# Designing a minibinder for a DUF4404 family protein

The target is a DUF4404 family protein from Candidatus Methylospira mobilis.

Target sequence: MMEKIMSKSEISRALDALRQEIDQIENSAHDDKQRLLALLDTIEDSQEERTEAEAPHALLSEVSEALTEFEVKHPSITGILNDILVILGNSGI

Starting binder, 86 residues: SHKYQILVYRIFPKFIKKKKIKSKKEAFQYKILFKRVPNLVKLIEEAKEEDLEEEKEAVKDRLIAIQEQYDDEDLKEMLEEIIEAL

Modelled complex:
């Protein structure tokens, strides 16, 4: 029970960090920025509606695909996406 | 054209056999790394010839960052073997 509450705190902090990093993306990379904002909204929506069950496989795949696409282009973002994957994948304990 | 990915798939099983994974969280962390590292190497294999050296350097920088993020000498050694092959 406490571990699930702390997992919700961890994901909220990770999402806040992700939003801060996305906000710093140069407008010249507008398409990347918009894709990351849409991903952030998807993750946030899933957290508001989710039970304590493990995240849907589709969401984990979407985060993983973004991590792959942006690993080199936005390295500060990929570390946060990795943390989010760990939190979401582990939340079914 | 797939030589770097083959190298990664040769090295990773040796690493995981040595590693005593202590928790579900740790297991998932390595699962994610086993996607990230091959995907990084694939970028080199898909790079255009004129971009190849720049892409190699970018990928090496990311692998070094992963080395420094984890306090795990076995992981650092594995990644160093990959980095030296690039």
């Amino acid at each position: 029970m406490m571990e699930k509450i702390m997992s919700k705190s961890e994901i909220s902090r990770a999402l806040d960090a992700l939003r801060q990093e996305i906000d710093q993306i140069e407008n010249s990379a507008h398409d990347d920025k918009q894709r990351l904002l849409a991903l952030l909204d998807t993750i946030e929506d899933s957290q508001e509606e989710r039970t304590e069950a493990e995240a849907p496989h589709a969401l984990l795949s979407e985060v993983s695909e973004a991590l792959t696409e942006f690993e080199v282009k936005h390295p500060s973002i990929t570390g946060i996406l990795n943390d989010i994957l760990v939190i979401l994948g582990n939340s079914g304990i | 054209s797939h030589k770097y990915q083959i190298l990664v798939y040769r090295i990773f099983p040796k690493f995981i056999k040595k590693k005593k994974i202590k928790s579900k969280k740790e297991a998932f962390q390595y699962k994610i790394l086993f996607k990230r590292v091959p995907n990084l190497v694939k970028l080199i294999e898909e790079a255009k010839e004129e971009d190849l050296e720049e892409e190699k350097e970018a990928v090496k920088d990311r692998l070094i960052a992963i080395q420094e993020q984890y306090d795990d000498e076995d992981l650092k050694e594995m990644l160093e073997e990959i980095i030296e092959a690039l």

All structures and mutation effects described here come from computational prediction, not from measurement.

## Candidate 1

Problem: The starting binder's Lys35, in helix 2, grazes target Ser64, while its Glu46 makes no lasting contact. What happens to binding with Lys35 to Met and Glu46 to Asp?

Solution: Predicted binding improves, and this becomes the working design. Met35 packs against Ser64, and binder Lys24 gains a hydrogen bond to the backbone of target Asn90. Asp46 stays off the interface, so the uncharged methionine is the likelier contributor.

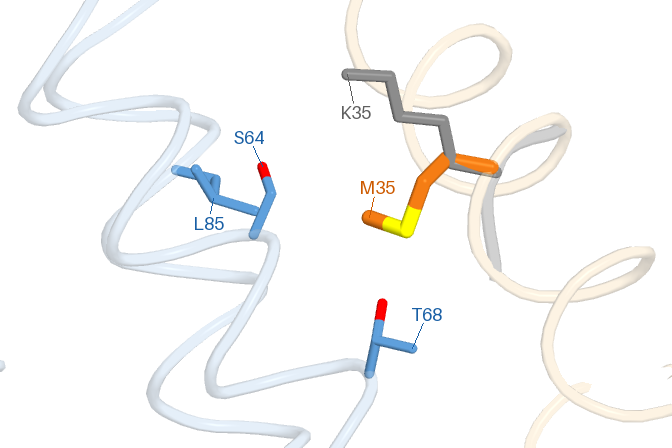
Lys35 to Met near target Ser64, Thr68 and Leu85, with the old side chain gray, the new one orange and target residues blue. Only one of the repeated predictions is pictured each time, with dashes for its possible hydrogen bonds; the text counts only contacts that most of the models share.

## Candidate 2

Problem: In binder helix 2, Lys24 touches target Asn90, Lys25 touches Val86, and Phe28 covers Leu85, Val86, Gly89 and Ile93. Determine whether Lys24 to Glu, Lys25 to Glu and Phe28 to Lys retain, exceed or fall short of the working design's binding.

Solution: Predicted binding falls far short, and no reliable complex emerges. Replacing an aromatic ring with a charge on a hydrophobic patch is probably costly, though the two charge reversals may contribute.

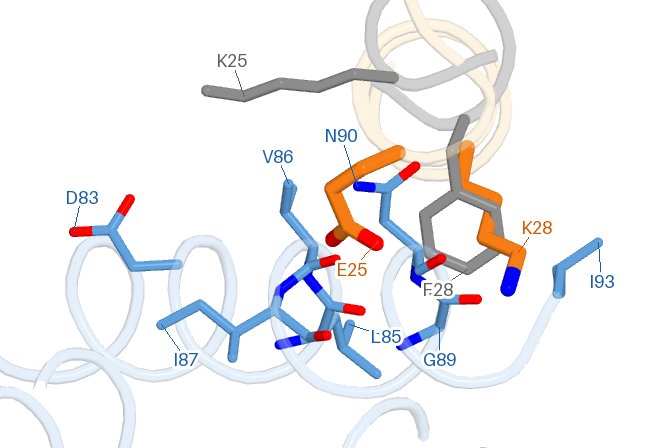
Phe28 to Lys and Lys25 to Glu, overlaid on the earlier pose near target Leu85, Val86 and Asn90.

## Candidate 3

Problem: Binder Arg36 packs against target Leu67, forms a salt bridge with Glu71 and hydrogen-bonds to Asn82. Binder Ala58, in helix 3, brushes target Val72. Is complex formation favoured or disfavoured by Arg36 to Glu and Ala58 to Glu?

Solution: It is strongly disfavoured in the prediction, which finds no convincing arrangement. Glu36 would face the like-charged Glu71, and Glu58 would put a charge beside a nonpolar valine.

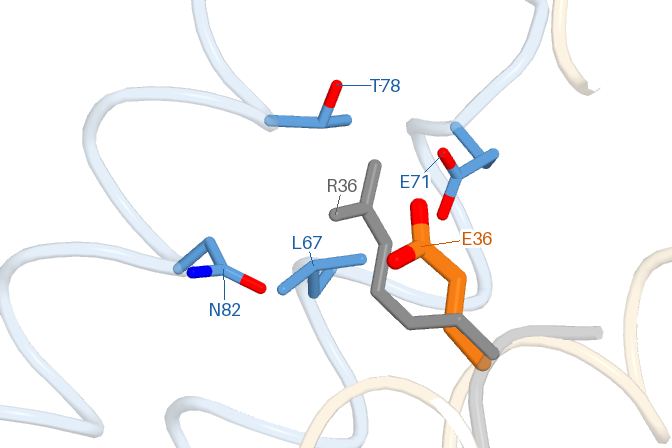
Arg36 to Glu, overlaid on the earlier pose near target Leu67, Glu71 and Asn82.

## Candidate 4

Problem: Binder Lys24 hydrogen-bonds to the backbone of target Asn90, Glu55 has no steady partner, and Ala58 skims target Val72. How do Lys24 to Asn, Glu55 to Gln and Ala58 to Ile alter recognition?

Solution: Modelled recognition improves, and all three are carried forward. Asn24 rests against target Ile93, and Ile58 packs against Val72, plausibly because it reaches further than alanine. Binder Lys25 now touches target Asn90, while binder Gln69 and Tyr70 hydrogen-bond to the target's Gly79 backbone and Asn82, respectively. No single mutation can take the credit.

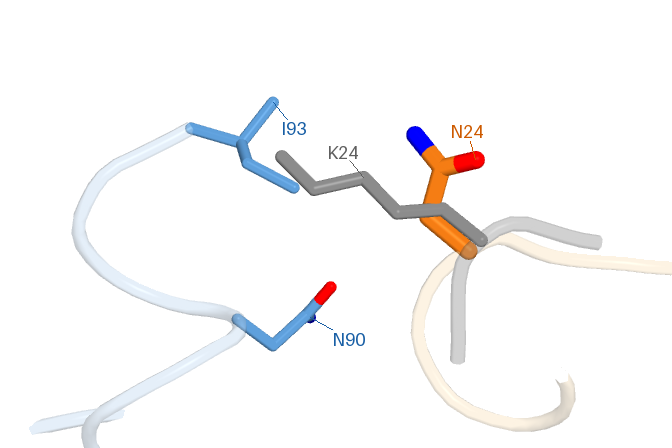
Lys24 to Asn beside target Asn90 and Ile93.

## Candidate 5

Problem: Binder Arg36 and Arg62 both form salt bridges with target Glu71. From helix 3, Arg62 also packs against Pro75 and hydrogen-bonds to Thr78 and the Glu71 backbone. Do Arg36 to Val and Arg62 to Phe bring about stronger binding?

Solution: No, predicted binding weakens sharply, without a dependable pose. Neither replacement offers a charge or a side-chain hydrogen bond, which probably leaves Glu71 unsatisfied.

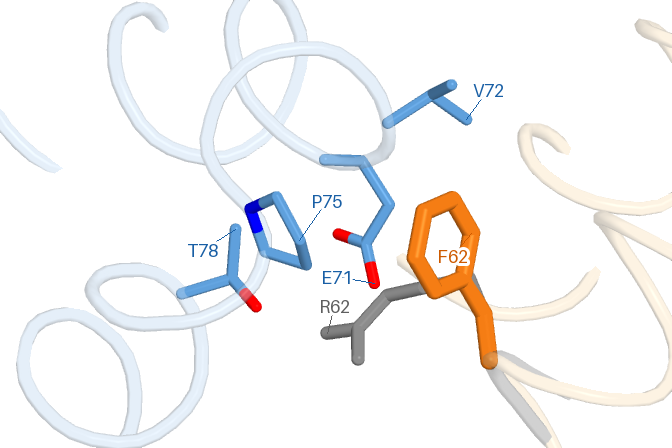
Arg62 to Phe, overlaid on the earlier pose near target Glu71, Pro75 and Thr78.

## Candidate 6

Problem: Binder Lys25 lies against target Val86 and Asn90, and binder Ile58 against Val72. What happens to binding with Lys25 to Thr and Ile58 to Phe?

Solution: Binding is predicted to deteriorate greatly, and the binder's placement becomes uncertain. Threonine may be too short to keep the lysine's packing, or the rigid phenyl ring may crowd Val72.

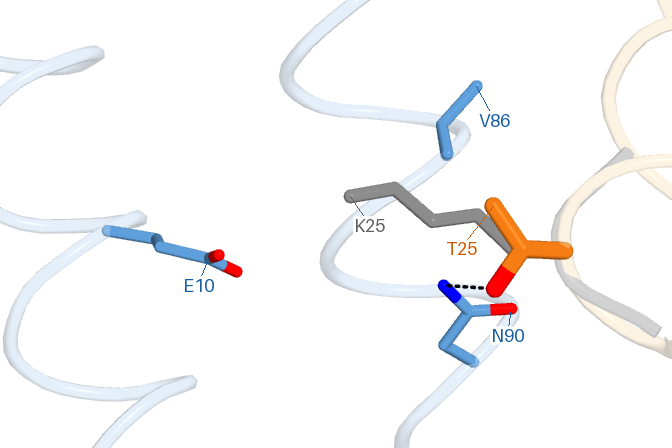
Lys25 to Thr near target Glu10, Val86 and Asn90.

## Candidate 7

Problem: Binder Gln29 and Arg36 both hydrogen-bond to target Asn82; Gln29 also touches Val86, and Arg36 touches Leu67 and Glu71. Do Gln29 to Thr and Arg36 to Ser retain, exceed or fall short of the working design's binding?

Solution: They fall far short in the prediction, with no settled complex. Both replacements are polar but probably too short to reach Asn82, and serine cannot form the salt bridge.

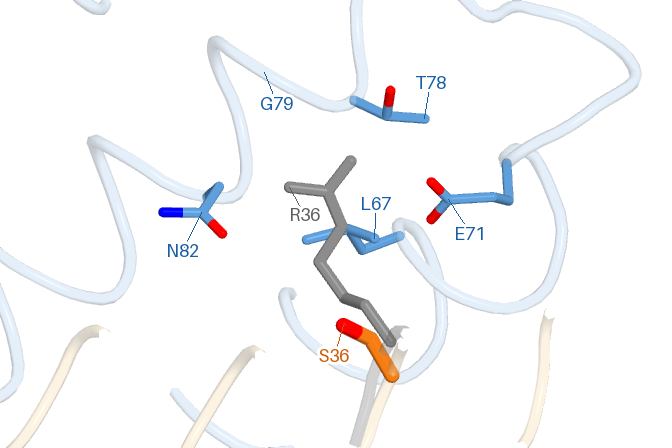
Arg36 to Ser, overlaid on the earlier pose near target Leu67, Glu71 and Asn82.

## Candidate 8

Problem: Binder Asn24 touches target Ile93, Gln29 meets Asn82 and Val86, and Ile32 packs against Leu85 and Val86. Is complex formation favoured by Asn24 to Trp, Gln29 to Tyr and Ile32 to Leu?

Solution: It is predicted to be heavily disfavoured, and no trustworthy pose remains. Two large rings may crowd the surface, and even leucine changes the shape presented to Leu85 and Val86. These effects cannot be separated.

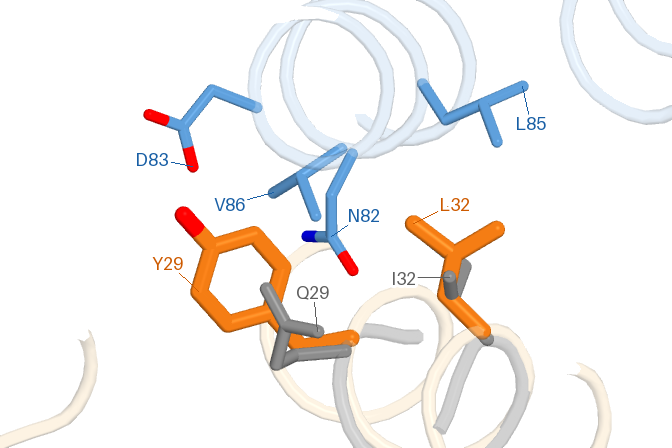
Ile32 to Leu and Gln29 to Tyr, overlaid on the earlier pose near target Asn82, Leu85 and Val86.

## Candidate 9

Problem: Binder Leu33 just reaches target Asn82, to which Tyr70, in a binder loop, hydrogen-bonds. How do Leu33 to Phe and Tyr70 to Leu alter recognition?

Solution: Computed recognition worsens markedly, with no clear docking position. Leucine lacks tyrosine's hydroxyl, but earlier designs dock without that bond, so crowding by Phe33 or disturbed packing within the binder may matter more.

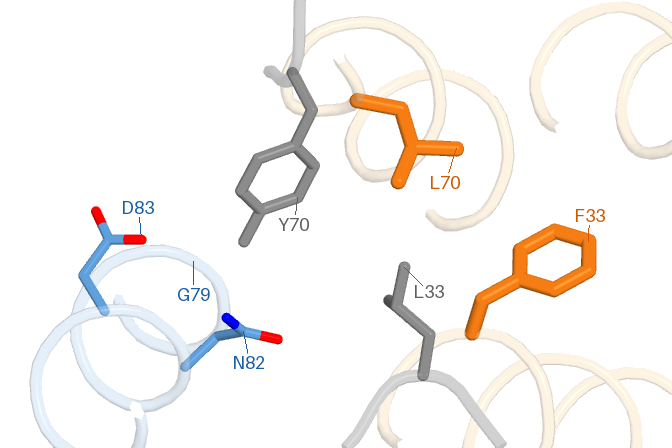
Tyr70 to Leu and Leu33 to Phe, overlaid on the earlier pose near target Gly79, Asn82 and Asp83.

## Candidate 10

Problem: Binder Arg62 engages target Glu71, Pro75 and Thr78, while nearby Ile66 only grazes Glu71. Do Arg62 to Phe and Ile66 to Asn strengthen binding?

Solution: No, predicted binding is much weaker, with no reliable pose. Arg36 is present this time, suggesting that one arginine at Glu71 is not enough, although Asn66 could also destabilise helix 3.

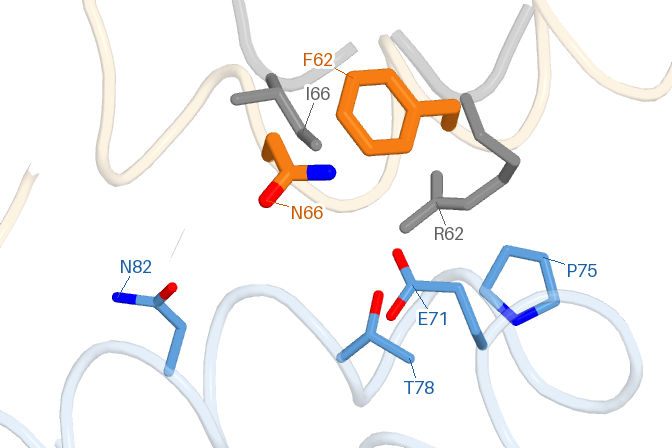
Arg62 to Phe and Ile66 to Asn, overlaid on the earlier pose near target Glu71, Pro75 and Thr78.

## Candidate 11

Problem: Binder Gln29 contacts target Asn82 and Val86, and Met35 now lightly touches Ser64 and Thr68. What happens to binding with Gln29 to Glu and Met35 to Lys?

Solution: Binding is expected to deteriorate severely, and the complex is poorly defined. The starting binder docks with Lys35, so suspicion falls mainly on Glu29, which brings negative charge near target Val86 and Asp83.

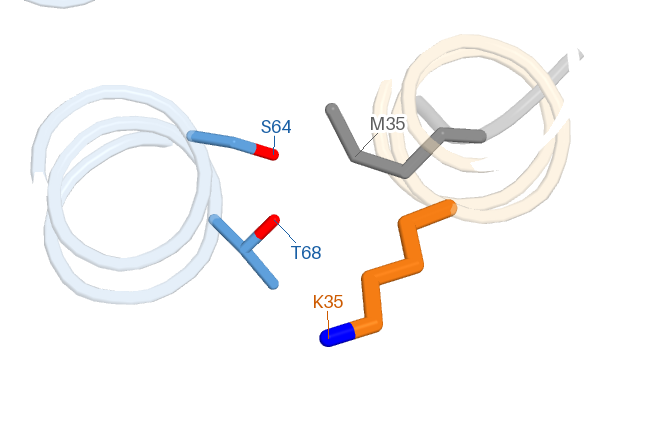
Met35 to Lys beside target Ser64 and Thr68.

## Candidate 12

Problem: Binder Phe28 covers target Leu85, Val86 and Gly89, while Arg36 links Leu67, Glu71 and Asn82. Determine how Phe28 to Gln and Arg36 to Thr compare with the working design.

Solution: Predicted binding falls far short, with no credible arrangement. The pair removes both a broad nonpolar contact and a salt bridge, and either loss might suffice.

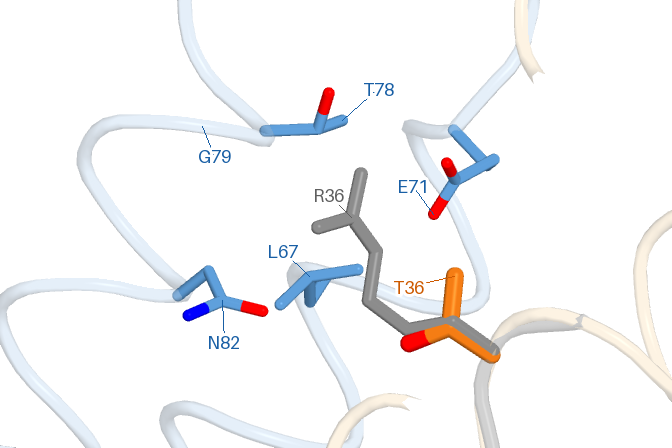
Arg36 to Thr, overlaid on the earlier pose near target Leu67, Glu71 and Asn82.

## Candidate 13

Problem: Binder Pro38 and Lys48, in helix 2, and Leu52, in a loop, have no steady target contacts. Is complex formation favoured or disfavoured by Pro38 to Gln, Lys48 to Glu and Leu52 to Glu?

Solution: The prediction favours it, and all three join the working design. None of the new residues gains a steady contact, and the hydrogen bonds from binder Gln69 and Tyr70 disappear, so contacts do not explain the gain. Removing a proline may steady helix 2.

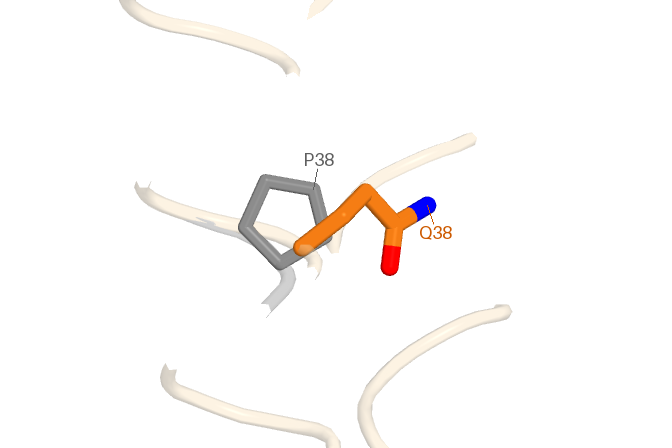
Pro38 to Gln, with no target residue close enough to draw.

## Candidate 14

Problem: Binder Gln29 rests on target Val86, Leu43 brushes Val72, and Arg62 holds Glu71, Pro75 and Thr78. How do Gln29 to Asn, Leu43 to Glu and Arg62 to Leu alter recognition?

Solution: Modelled recognition is far worse, and the pose is unresolved. Like phenylalanine, leucine cannot replace the polar bonds of Arg62. A shorter residue 29 and a charge near Val72 may add to the damage.

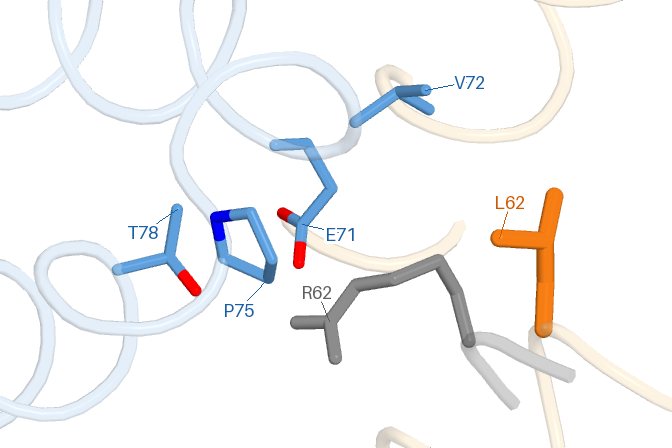
Arg62 to Leu, overlaid on the earlier pose near target Glu71, Pro75 and Thr78.

## Candidate 15

Problem: Binder Asn24 now skims target Asn90, and Lys25 packs against Val86 and Asn90. Do Asn24 to Met and Lys25 to Arg bring about stronger binding?

Solution: Yes, stronger binding is predicted, and both are kept. Arg25 preserves the packing, hydrogen-bonds through its backbone to Asn90 and adds a salt bridge with target Glu10. Met24 only grazes Asn90, so arginine's reach is the likelier explanation. Elsewhere, binder Met35 packs against target Thr68, binder Asn39 shifts its hydrogen bond to the Thr68 backbone, and binder Ile58 loses its packing against Val72.

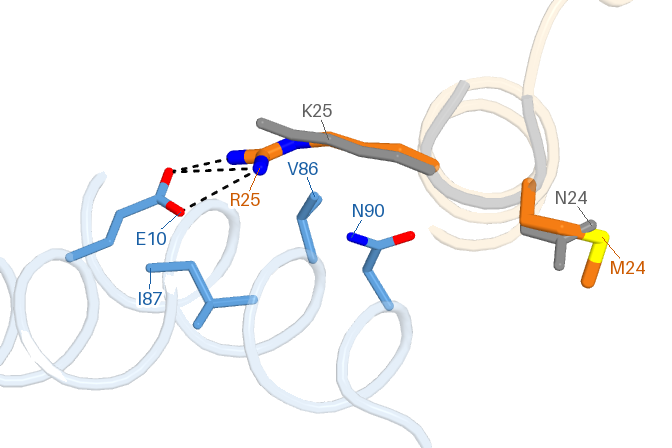
Lys25 to Arg and Asn24 to Met near target Glu10, Val86 and Asn90.

## Candidate 16

Problem: Binder Met35 packs against target Leu67 and Thr68, and Asn39 touches Thr68 and hydrogen-bonds to its backbone. What happens to binding with Met35 to Tyr and Asn39 to Pro?

Solution: Predicted binding deteriorates greatly. Tyr35 loses Leu67 and scarcely reaches Thr68, while Pro39 keeps the packing but loses the hydrogen bond. The ring probably fits less well than flexible methionine, and proline may distort the helix.

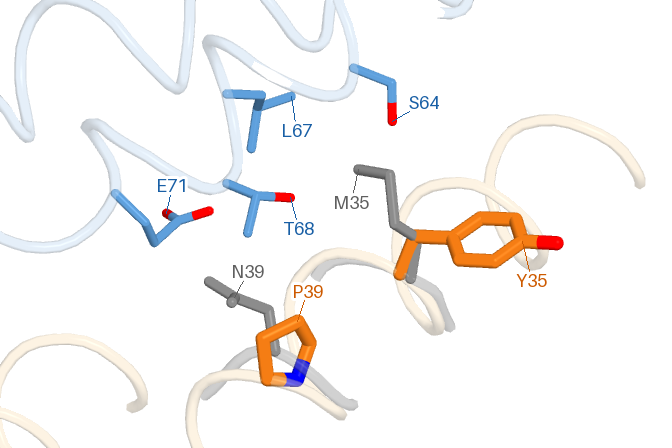
Met35 to Tyr and Asn39 to Pro near target Ser64, Leu67, Thr68 and Glu71.

## Candidate 17

Problem: Binder Ile32 packs against target Leu85 and Val86, while Leu43 and Val59 lightly touch Val72. Do Ile32 to Lys, Leu43 to His and Val59 to Thr retain, exceed or fall short of the working design's binding?

Solution: Predicted binding falls far short, with no dependable complex. All three make nonpolar positions more polar, and a charge against Leu85 and Val86 is probably the costliest.

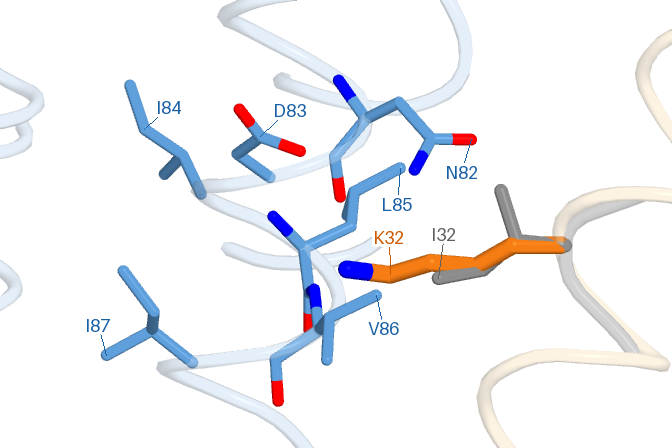
Ile32 to Lys, overlaid on the earlier pose near target Asn82, Leu85 and Val86.

## What the target wants

The best design is candidate 15, which also carries the mutations of candidates 1, 4 and 13. Its predicted binding is far better than the starting binder's, and its interface is modelled with confidence.

Final sequence: SHKYQILVYRIFPKFIKKKKIKSMREAFQYKILFMRVQNLVKLIEDAEEEDEEEQKEIVKDRLIAIQEQYDDEDLKEMLEEIIEAL

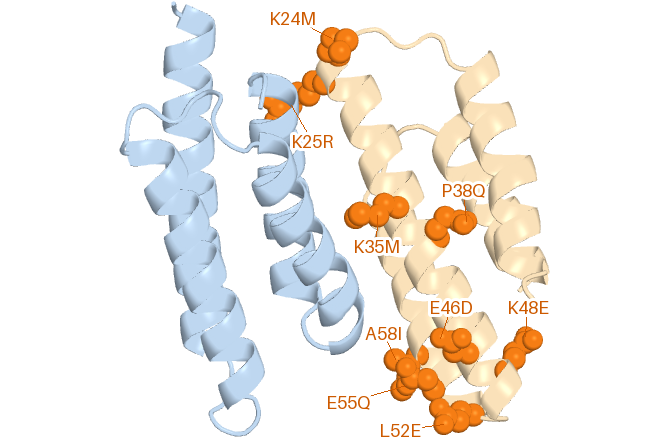
The final complex, with the target pale blue, the binder pale orange and side chains that differ from the start as orange spheres.

The predictions favour a binder that meets this helical surface with helix 2, supported by helix 3. Arginines at binder positions 36 and 62 share target Glu71 and also reach Asn82 and Thr78, respectively, while binder Leu40 packs against Glu71. Nonpolar Phe28 and Ile32 cover the target's Leu85 and Val86, with Gln29 alongside. Position 25 suits a long, positive side chain that reaches target Glu10. Flexible Met35 packs against target Leu67 and Thr68, and Asn39 supplies a hydrogen bond to Thr68.

The predictions argue against replacing either central arginine, putting charge against target Leu85 and Val86, adding bulky rings at binder positions 29, 33, 35 or 58, and placing proline within helix 2. Binder position 24 is more tolerant, accepting lysine, asparagine or methionine. Every candidate combines mutations, so these preferences for individual positions remain inferences.